Student: The target is the bacterial RQC P-site tRNA stabilizing factor, with this sequence: MRLDKYLKVSRIIKRRTIANELCDAKHVSVNGKVQRASYDVKEGDVIEIRMGERIIKVQVLNVLEHATKVNANEMYKPL

The starting nanobody, numbered sequentially along its chain, is: QVQLVESGGGLAKPGGSLRLSCVATGTTSNVYNVGWYRQAPGKDRELVAEIILQFYKVYADSVKGRFTISRDDAKNAVYLQMSDLKSEDTAVYYCNIDFQIFRRDRADQYDYWGQGTRVTVSS

Predicted starting complex, target first:
Amino acid sequence: MRLDKYLKVSRIIKRRTIANELCDAKHVSVNGKVQRASYDVKEGDVIEIRMGERIIKVQVLNVLEHATKVNANEMYKPL
Amino acid sequence: QVQLVESGGGLAKPGGSLRLSCVATGTTSNVYNVGWYRQAPGKDRELVAEIILQFYKVYADSVKGRFTISRDDAKNAVYLQMSDLKSEDTAVYYCNIDFQIFRRDRADQYDYWGQGTRVTVSS
Repeated sequence: MRLDKYLKVSRIIKRRTIANELCDAKHVSVNGKVQRASYDVKEGDVIEIRMGERIIKVQVLNVLEHATKVNANEMYKPL
Repeated sequence: QVQLVESGGGLAKPGGSLRLSCVATGTTSNVYNVGWYRQAPGKDRELVAEIILQFYKVYADSVKGRFTISRDDAKNAVYLQMSDLKSEDTAVYYCNIDFQIFRRDRADQYDYWGQGTRVTVSS
């Protein structure tokens, strides 16, 4: 699954266009490396989103093609 | 547990200005998205402006250059400065807070709405 889609489906980022823009602006890293919106997300990946002085850090637990509000919580765990 | 208190609505003339305020009360943790939506009679609720992940500002095309969203974390407040008001801006404006609380190894997601504040722009 593309990184921008994963961030949207998991509800970490509310809109896919915003997830894409943040990837293009180099705000998103996977396993310590800045990644493009097209990166293929894998279980066990550690995603970081840099928001100025703050960082959101999560570990990918599951990759669901279609997530409900309930299942979206099962896709990652906060670090 | 979280309550949103909106203020600043009212009557304005075309070209005028208003400042909407939304203050959150209660326990908030890891607030990620705050914003303003509006609903005109006979229309669906639409996004006006939003701060995503506490830093990324989004505006509806119809309000770009006229409206400014800002926040004050110390007061748990979000603001909408509305300038160059038009009749098309007439609506009920709703404050929204969308956030997560981390519990164990999962995050619970919460979505709160204010009661709305009416903005009327007319001659």

Tutor: All structures and binding effects here are computed, not measured.

Student: What does Glu50Trp + Arg106His + Ala107Asn do to the nanobody?

Tutor: Predicted affinity falls far below the starting design's, and no reliable complex emerges. Glu50 in CDR2 forms salt bridges with the target's Lys14 and Arg15, which neutral tryptophan cannot replace. That is a plausible cause, though the mutant also alters CDR3, where Ala107's backbone hydrogen-bonds to target Asn73. The start remains our template, the best design so far.

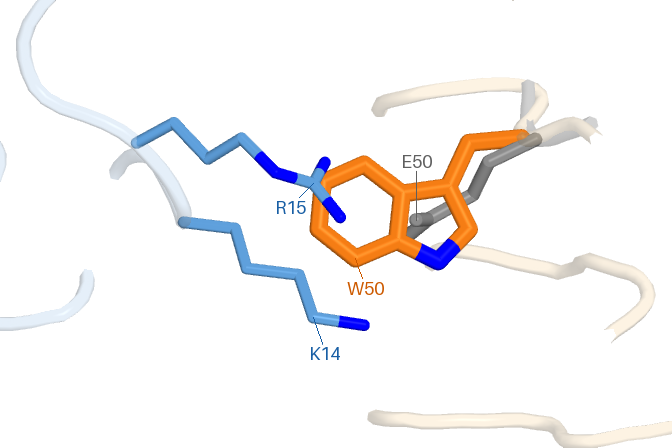
Glu50Trp is overlaid on the template's pose near Lys14 and Arg15, with the old side chain gray, the new one orange and target residues blue. Each close-up shows one of several predicted models, with close polar atoms joined by dashes; some don't hold up in repeat predictions, and the text doesn't count them.

Student: How about Leu53Gln + Asn96Thr + Asp105Gln?

Tutor: The calculation strongly disfavors it and cannot place the binder with confidence. Leu53 rests against the target's hydrophobic Ile13 and Met51, where polar glutamine probably fits poorly. Asn96 and Asp105 only graze the target, but may matter too.

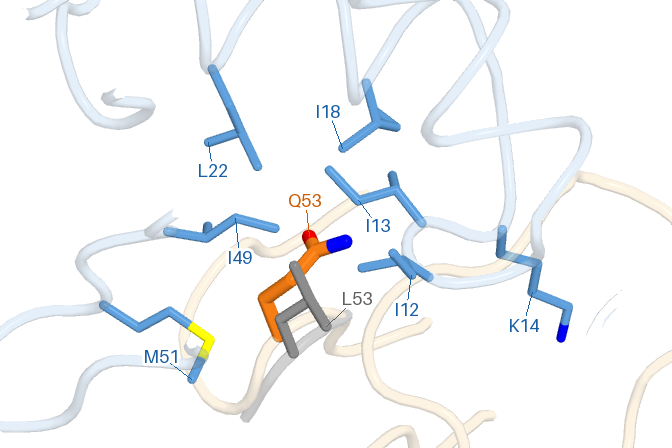
Leu53Gln is overlaid on the template's pose near target Ile13, Ile49 and Met51.

Student: And Asp98Tyr + Phe102Gly, in CDR3?

Tutor: This mutant is predicted to bind much worse, with no dependable pose. In the template, Asp98 brushes target Lys14 and Phe102 lies against target Pro78. Glycine removes that ring and may loosen the loop, but the two effects cannot be separated.

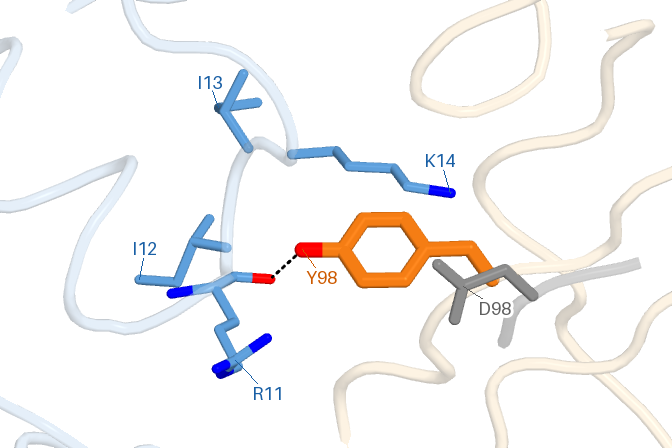
Asp98Tyr is shown with target Arg11, Ile12, Ile13 and Lys14.

Student: What happens with Gln54Gly + Asp98Tyr + Gln100Asn?

Tutor: Predicted affinity rises, making this the new template. Tyr98 lies along target Lys14 and hydrogen-bonds to the backbone of Arg11. Asn100 trades glutamine's hydrogen bond with target Tyr76 for one to the backbone of Ile12, and nestles against that residue. The binder's Ile101 and Tyr110 also gain packing. Gly54 gives up a hydrogen bond to target Arg54, and Ala107 loses its bond to Asn73. Gripping the target's loop backbone may outweigh those losses, though no single mutation can take the credit.

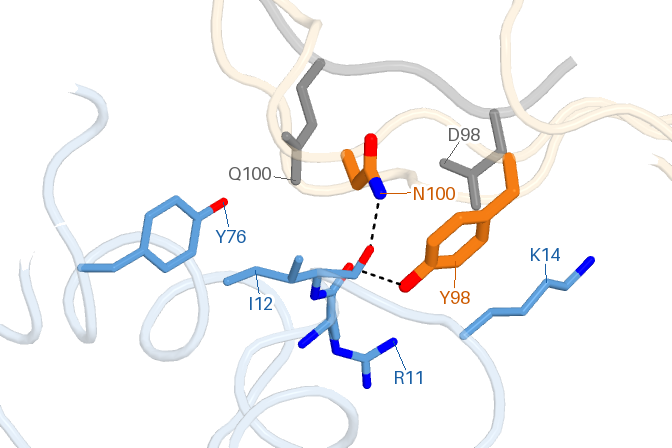
Gln100Asn and Asp98Tyr are shown with target Arg11, Ile12, Lys14 and Tyr76.

Student: What of Phe55Ala + Arg104Lys?

Tutor: It scores below the template, and the binder docks differently. Phe55 covers target His27 and Met51, whereas Ala55 ends up against Lys14. Neither residue at 104 holds a steady contact, so the missing ring is the likelier cause.

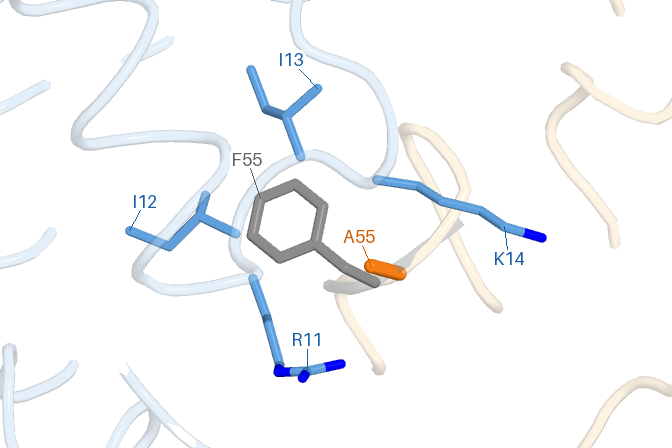
Phe55Ala is shown near target Arg11, Ile12, Ile13 and Lys14, with the old binder overlaid on the new pose.

Student: How does Asn30Gln + Arg103Asn fare?

Tutor: Predicted affinity is lower. Position 30 in CDR1 skims target Arg54 either way, position 103 has no lasting contact, and the binder's Arg104 even gains packing against Pro78. The contacts don't explain the drop.

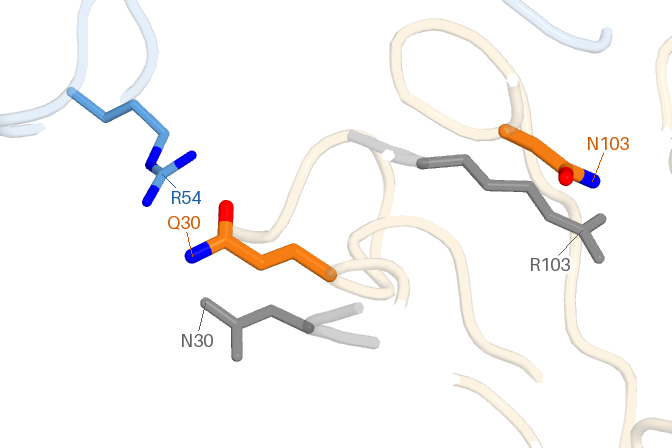
Asn30Gln and Arg103Asn are shown with target Arg54.

Student: And Tyr98Asp + Asp108Trp?

Tutor: The calculation disfavors the pair. Asp98 loses tyrosine's bond to the target's Arg11 backbone and hardly reaches Lys14, while Trp108 merely brushes target Asn73. The binder's Asn100 loses its backbone bond and Ile101 its packing, suggesting that Tyr98 helps seat this stretch of CDR3.

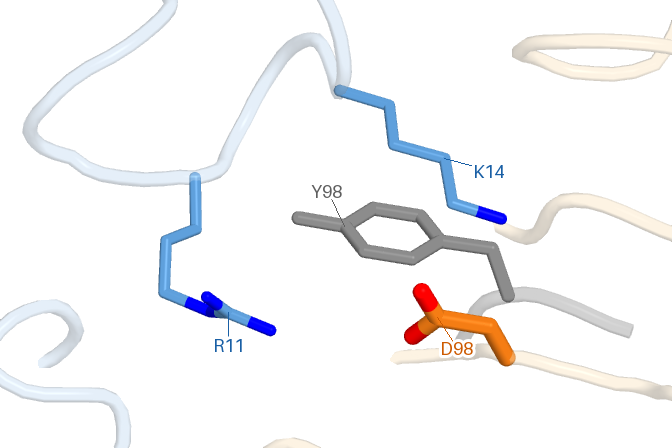
Tyr98Asp is shown with target Arg11 and Lys14.

Student: What does Asn30Gln + Tyr32Lys + Phe102Gly give?

Tutor: Predicted affinity drops sharply, leaving no trustworthy pose. Tyr32 leans on target Arg54, so lysine would put like charges together. Phe102 has no steady contact in this template, though glycine could still change the loop's shape.

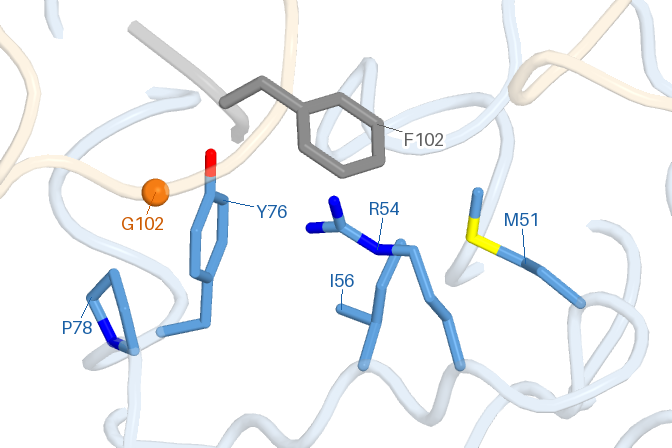
Phe102Gly is overlaid on the template's pose near target Ile56, Tyr76 and Pro78.

Student: How about Gly54Ala + Asp111Arg?

Tutor: It scores far below the template, and its placement is uncertain. Gly54 only grazes target Met51, and Asp111 target Lys14. Arginine beside that lysine may be repelled. Simple crowding by alanine seems less likely, since the starting design accommodates glutamine at 54.

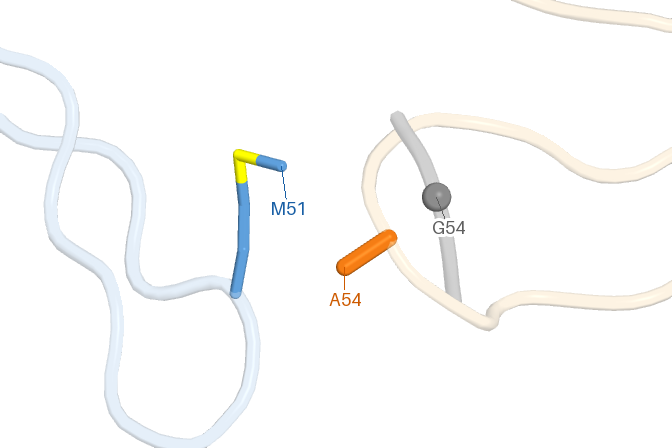
Gly54Ala is overlaid on the template's pose near target Met51.

Student: What about Asn33Asp + Ile52Val?

Tutor: This mutant is predicted to bind better and becomes the template. Asp33 comes into light contact with target Lys14, where asparagine had no steady partner. The smaller Val52 keeps its packing against target Ile18 but lets go of Lys14, and Tyr98 gains packing against Arg11. Extra negative charge near the lysine may help, although no salt bridge appears from Asp33.

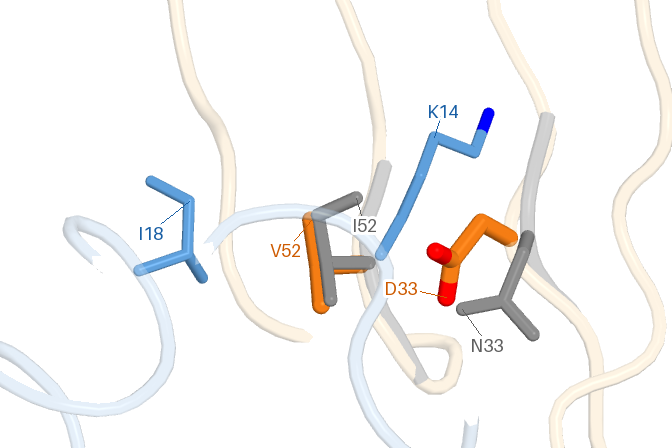
Ile52Val and Asn33Asp are shown with target Lys14 and Ile18.

Student: And Phe102Gly + Arg103Asn?

Tutor: The calculation favors it, so both mutations are carried forward. In the outgoing template, Phe102 touches target Asn73 and bonds through its backbone to Tyr76. Neither new residue holds a steady contact, and Ile101 leaves target Ile56. However, the binder's Arg104 now hydrogen-bonds to Asn73, and Tyr110 to the backbone of target Lys69, so CDR3 may be settling differently. Both mutations appeared earlier in disfavored mutants, which suggests that context matters.

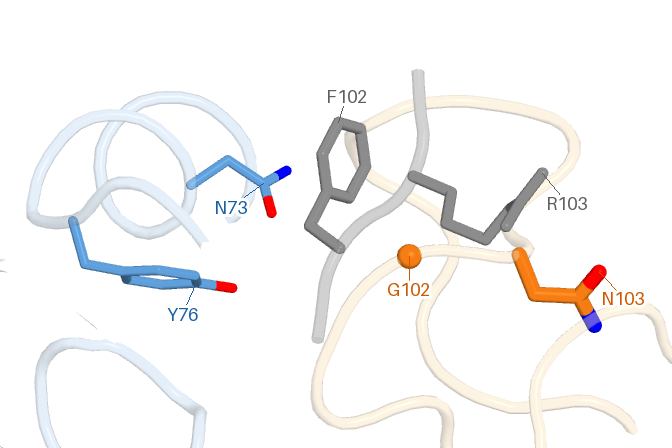
Phe102Gly and Arg103Asn are shown with target Asn73 and Tyr76.

Student: What happens with Leu53Ile + Val58Met?

Tutor: Predicted affinity is much lower. Ile53 keeps target Ile13 and Met51 but exchanges Ile49 for Arg54, while Met58 reaches target Arg15 as well as Ile18. Asn100 slips off target Ile12, and new contacts elsewhere, including a salt bridge, evidently don't compensate. Leucine's shape may matter as well as its hydrophobicity, though methionine could share the blame.

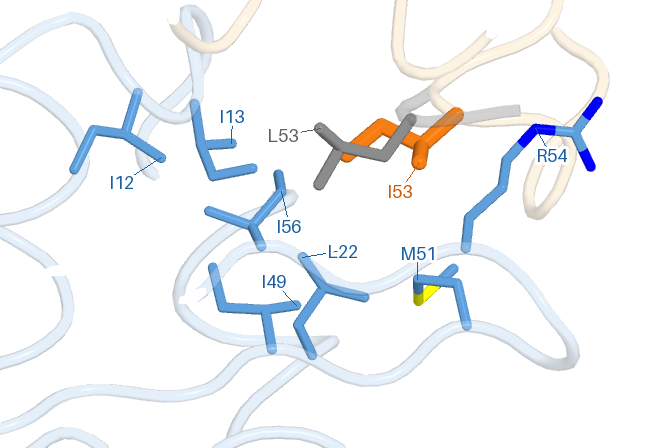
Leu53Ile is shown with target Ile13, Ile49, Met51 and Arg54.

Student: How does Tyr98Gln + Ala107Gly + Asp108Glu do?

Tutor: It is heavily disfavored by the calculation. Gln98 hydrogen-bonds to target Lys14 but loses the ring's packing and the Arg11 backbone bond. In this template, Ala107 again bonds to target Asn73 and Asp108 rests against Lys69, and neither replacement keeps a steady contact. Tyr37, Asn100 and Tyr110 of the binder lose contacts too, so the damage looks widespread.

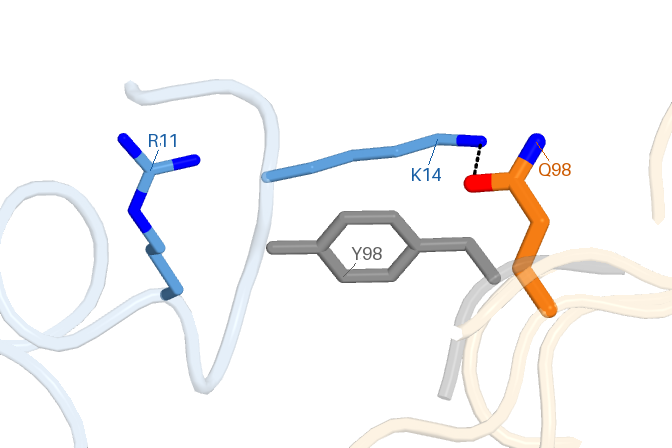
Tyr98Gln is shown with target Arg11 and Lys14.

Student: What of Tyr98Asp + Gly102Phe?

Tutor: Predicted affinity falls steeply. Asp98 forms a salt bridge with target Lys14, and Phe102 gains packing against Ile56. Yet tyrosine's bond to the Arg11 backbone disappears, Asn100 loses its hold on target Ile12, and Val31 leaves Ile56. A new charge pair apparently cannot replace that grip on the backbone.

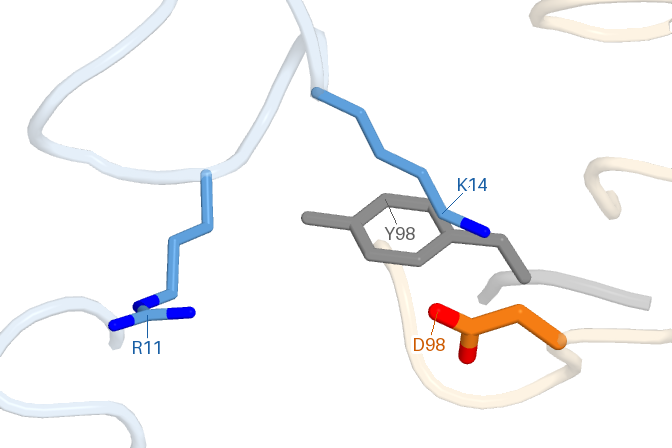
Tyr98Asp is shown beside target Arg11 and Lys14.

Student: And Leu53Asp + Arg104Ile + Asp108Tyr?

Tutor: It is predicted to bind far worse, with no convincing complex. Aspartate would bring a charge into the target's oily patch of Ile13, Ile49 and Met51. Isoleucine also cannot make Arg104's side-chain hydrogen bonds, putting the link to target Asn73 at risk, and Tyr108 alters the contact with Lys69.

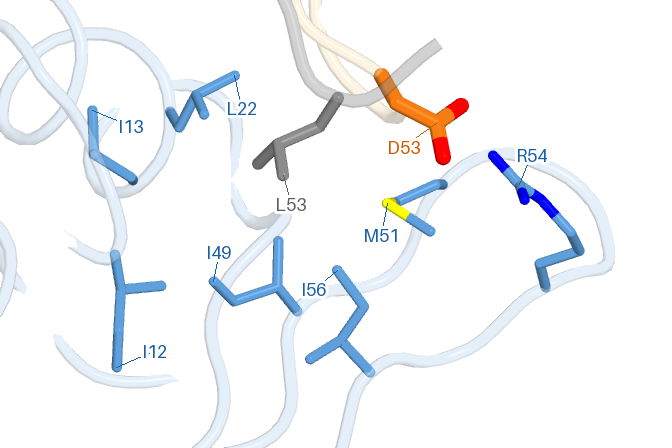
Leu53Asp is overlaid on the template's pose near target Ile13, Ile49 and Met51.

Student: What does Leu53Phe + Phe55Asn + Tyr56Leu do?

Tutor: The mutant scores well below the template, by a wide margin, and lacks a reliable pose. Phenylalanine may be too bulky for Leu53's site. Asn55 removes the ring covering target Leu22, His27 and Met51. Leu56 cannot make Tyr56's hydrogen bond to target Glu21, and offers less surface to Ile18 and Leu22. Any of these could contribute.

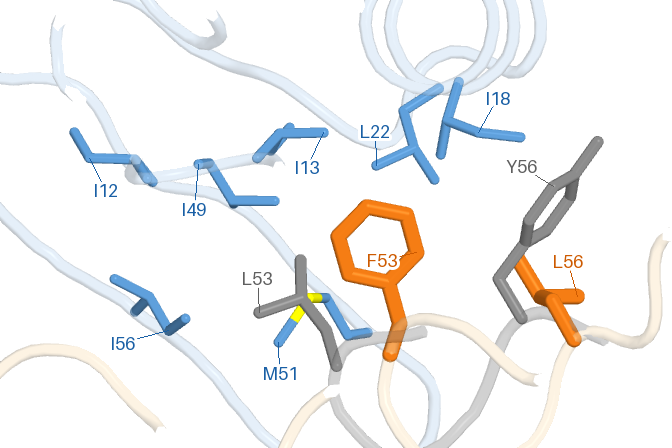
Leu53Phe and Tyr56Leu are shown with target Ile13, Ile18, Leu22, Ile49 and Met51.

Student: Which design comes out best overall?

Tutor: The one carrying Asn33Asp + Ile52Val + Gln54Gly + Asp98Tyr + Gln100Asn + Phe102Gly + Arg103Asn. Its predicted affinity is far higher than the start's, and its interface is modelled with confidence.

Its sequence is: QVQLVESGGGLAKPGGSLRLSCVATGTTSNVYDVGWYRQAPGKDRELVAEIVLGFYKVYADSVKGRFTISRDDAKNAVYLQMSDLKSEDTAVYYCNIYFNIGNRDRADQYDYWGQGTRVTVSS

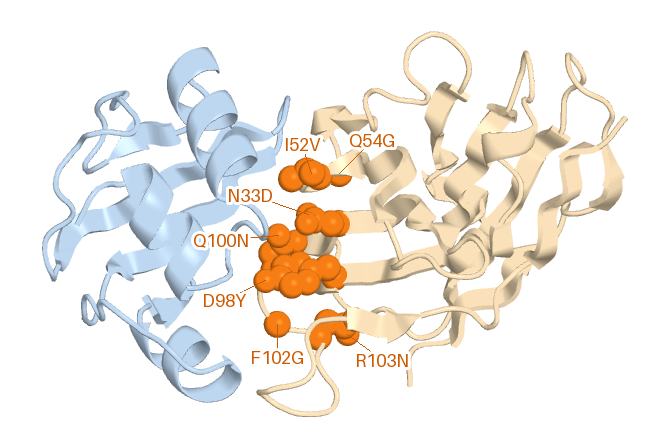
The whole final complex is shown with the target pale blue, the binder pale orange and side chains that differ from the start as orange spheres.

Student: So what does this target want from a binder?

Tutor: The predictions favor a hydrophobic CDR2, with Leu53 against target Ile13, Ile49 and Met51, aromatic Phe55 and Tyr56 over Leu22, and valines at 52 and 58 beside Ile18. Target Lys14 and Arg15 suit acidic and hydrogen-bonding partners, supplied by Glu50 and framework Tyr37. In CDR3, the favored arrangement has Tyr98 and Asn100 bonding to the backbone of target Arg11 and Ile12, Ile101 against Tyr76 and Pro78, and Arg104, Ala107, Asp108 and Tyr110 holding the helix that bears Lys69 and Asn73.

The calculations argue against polar or reshaped side chains at 53, removing the rings at 55, 56 or 98, losing the acid at 50, and adding positive charge near target Lys14 or Arg54. Every mutant combines several mutations, so these preferences for individual positions remain inferences.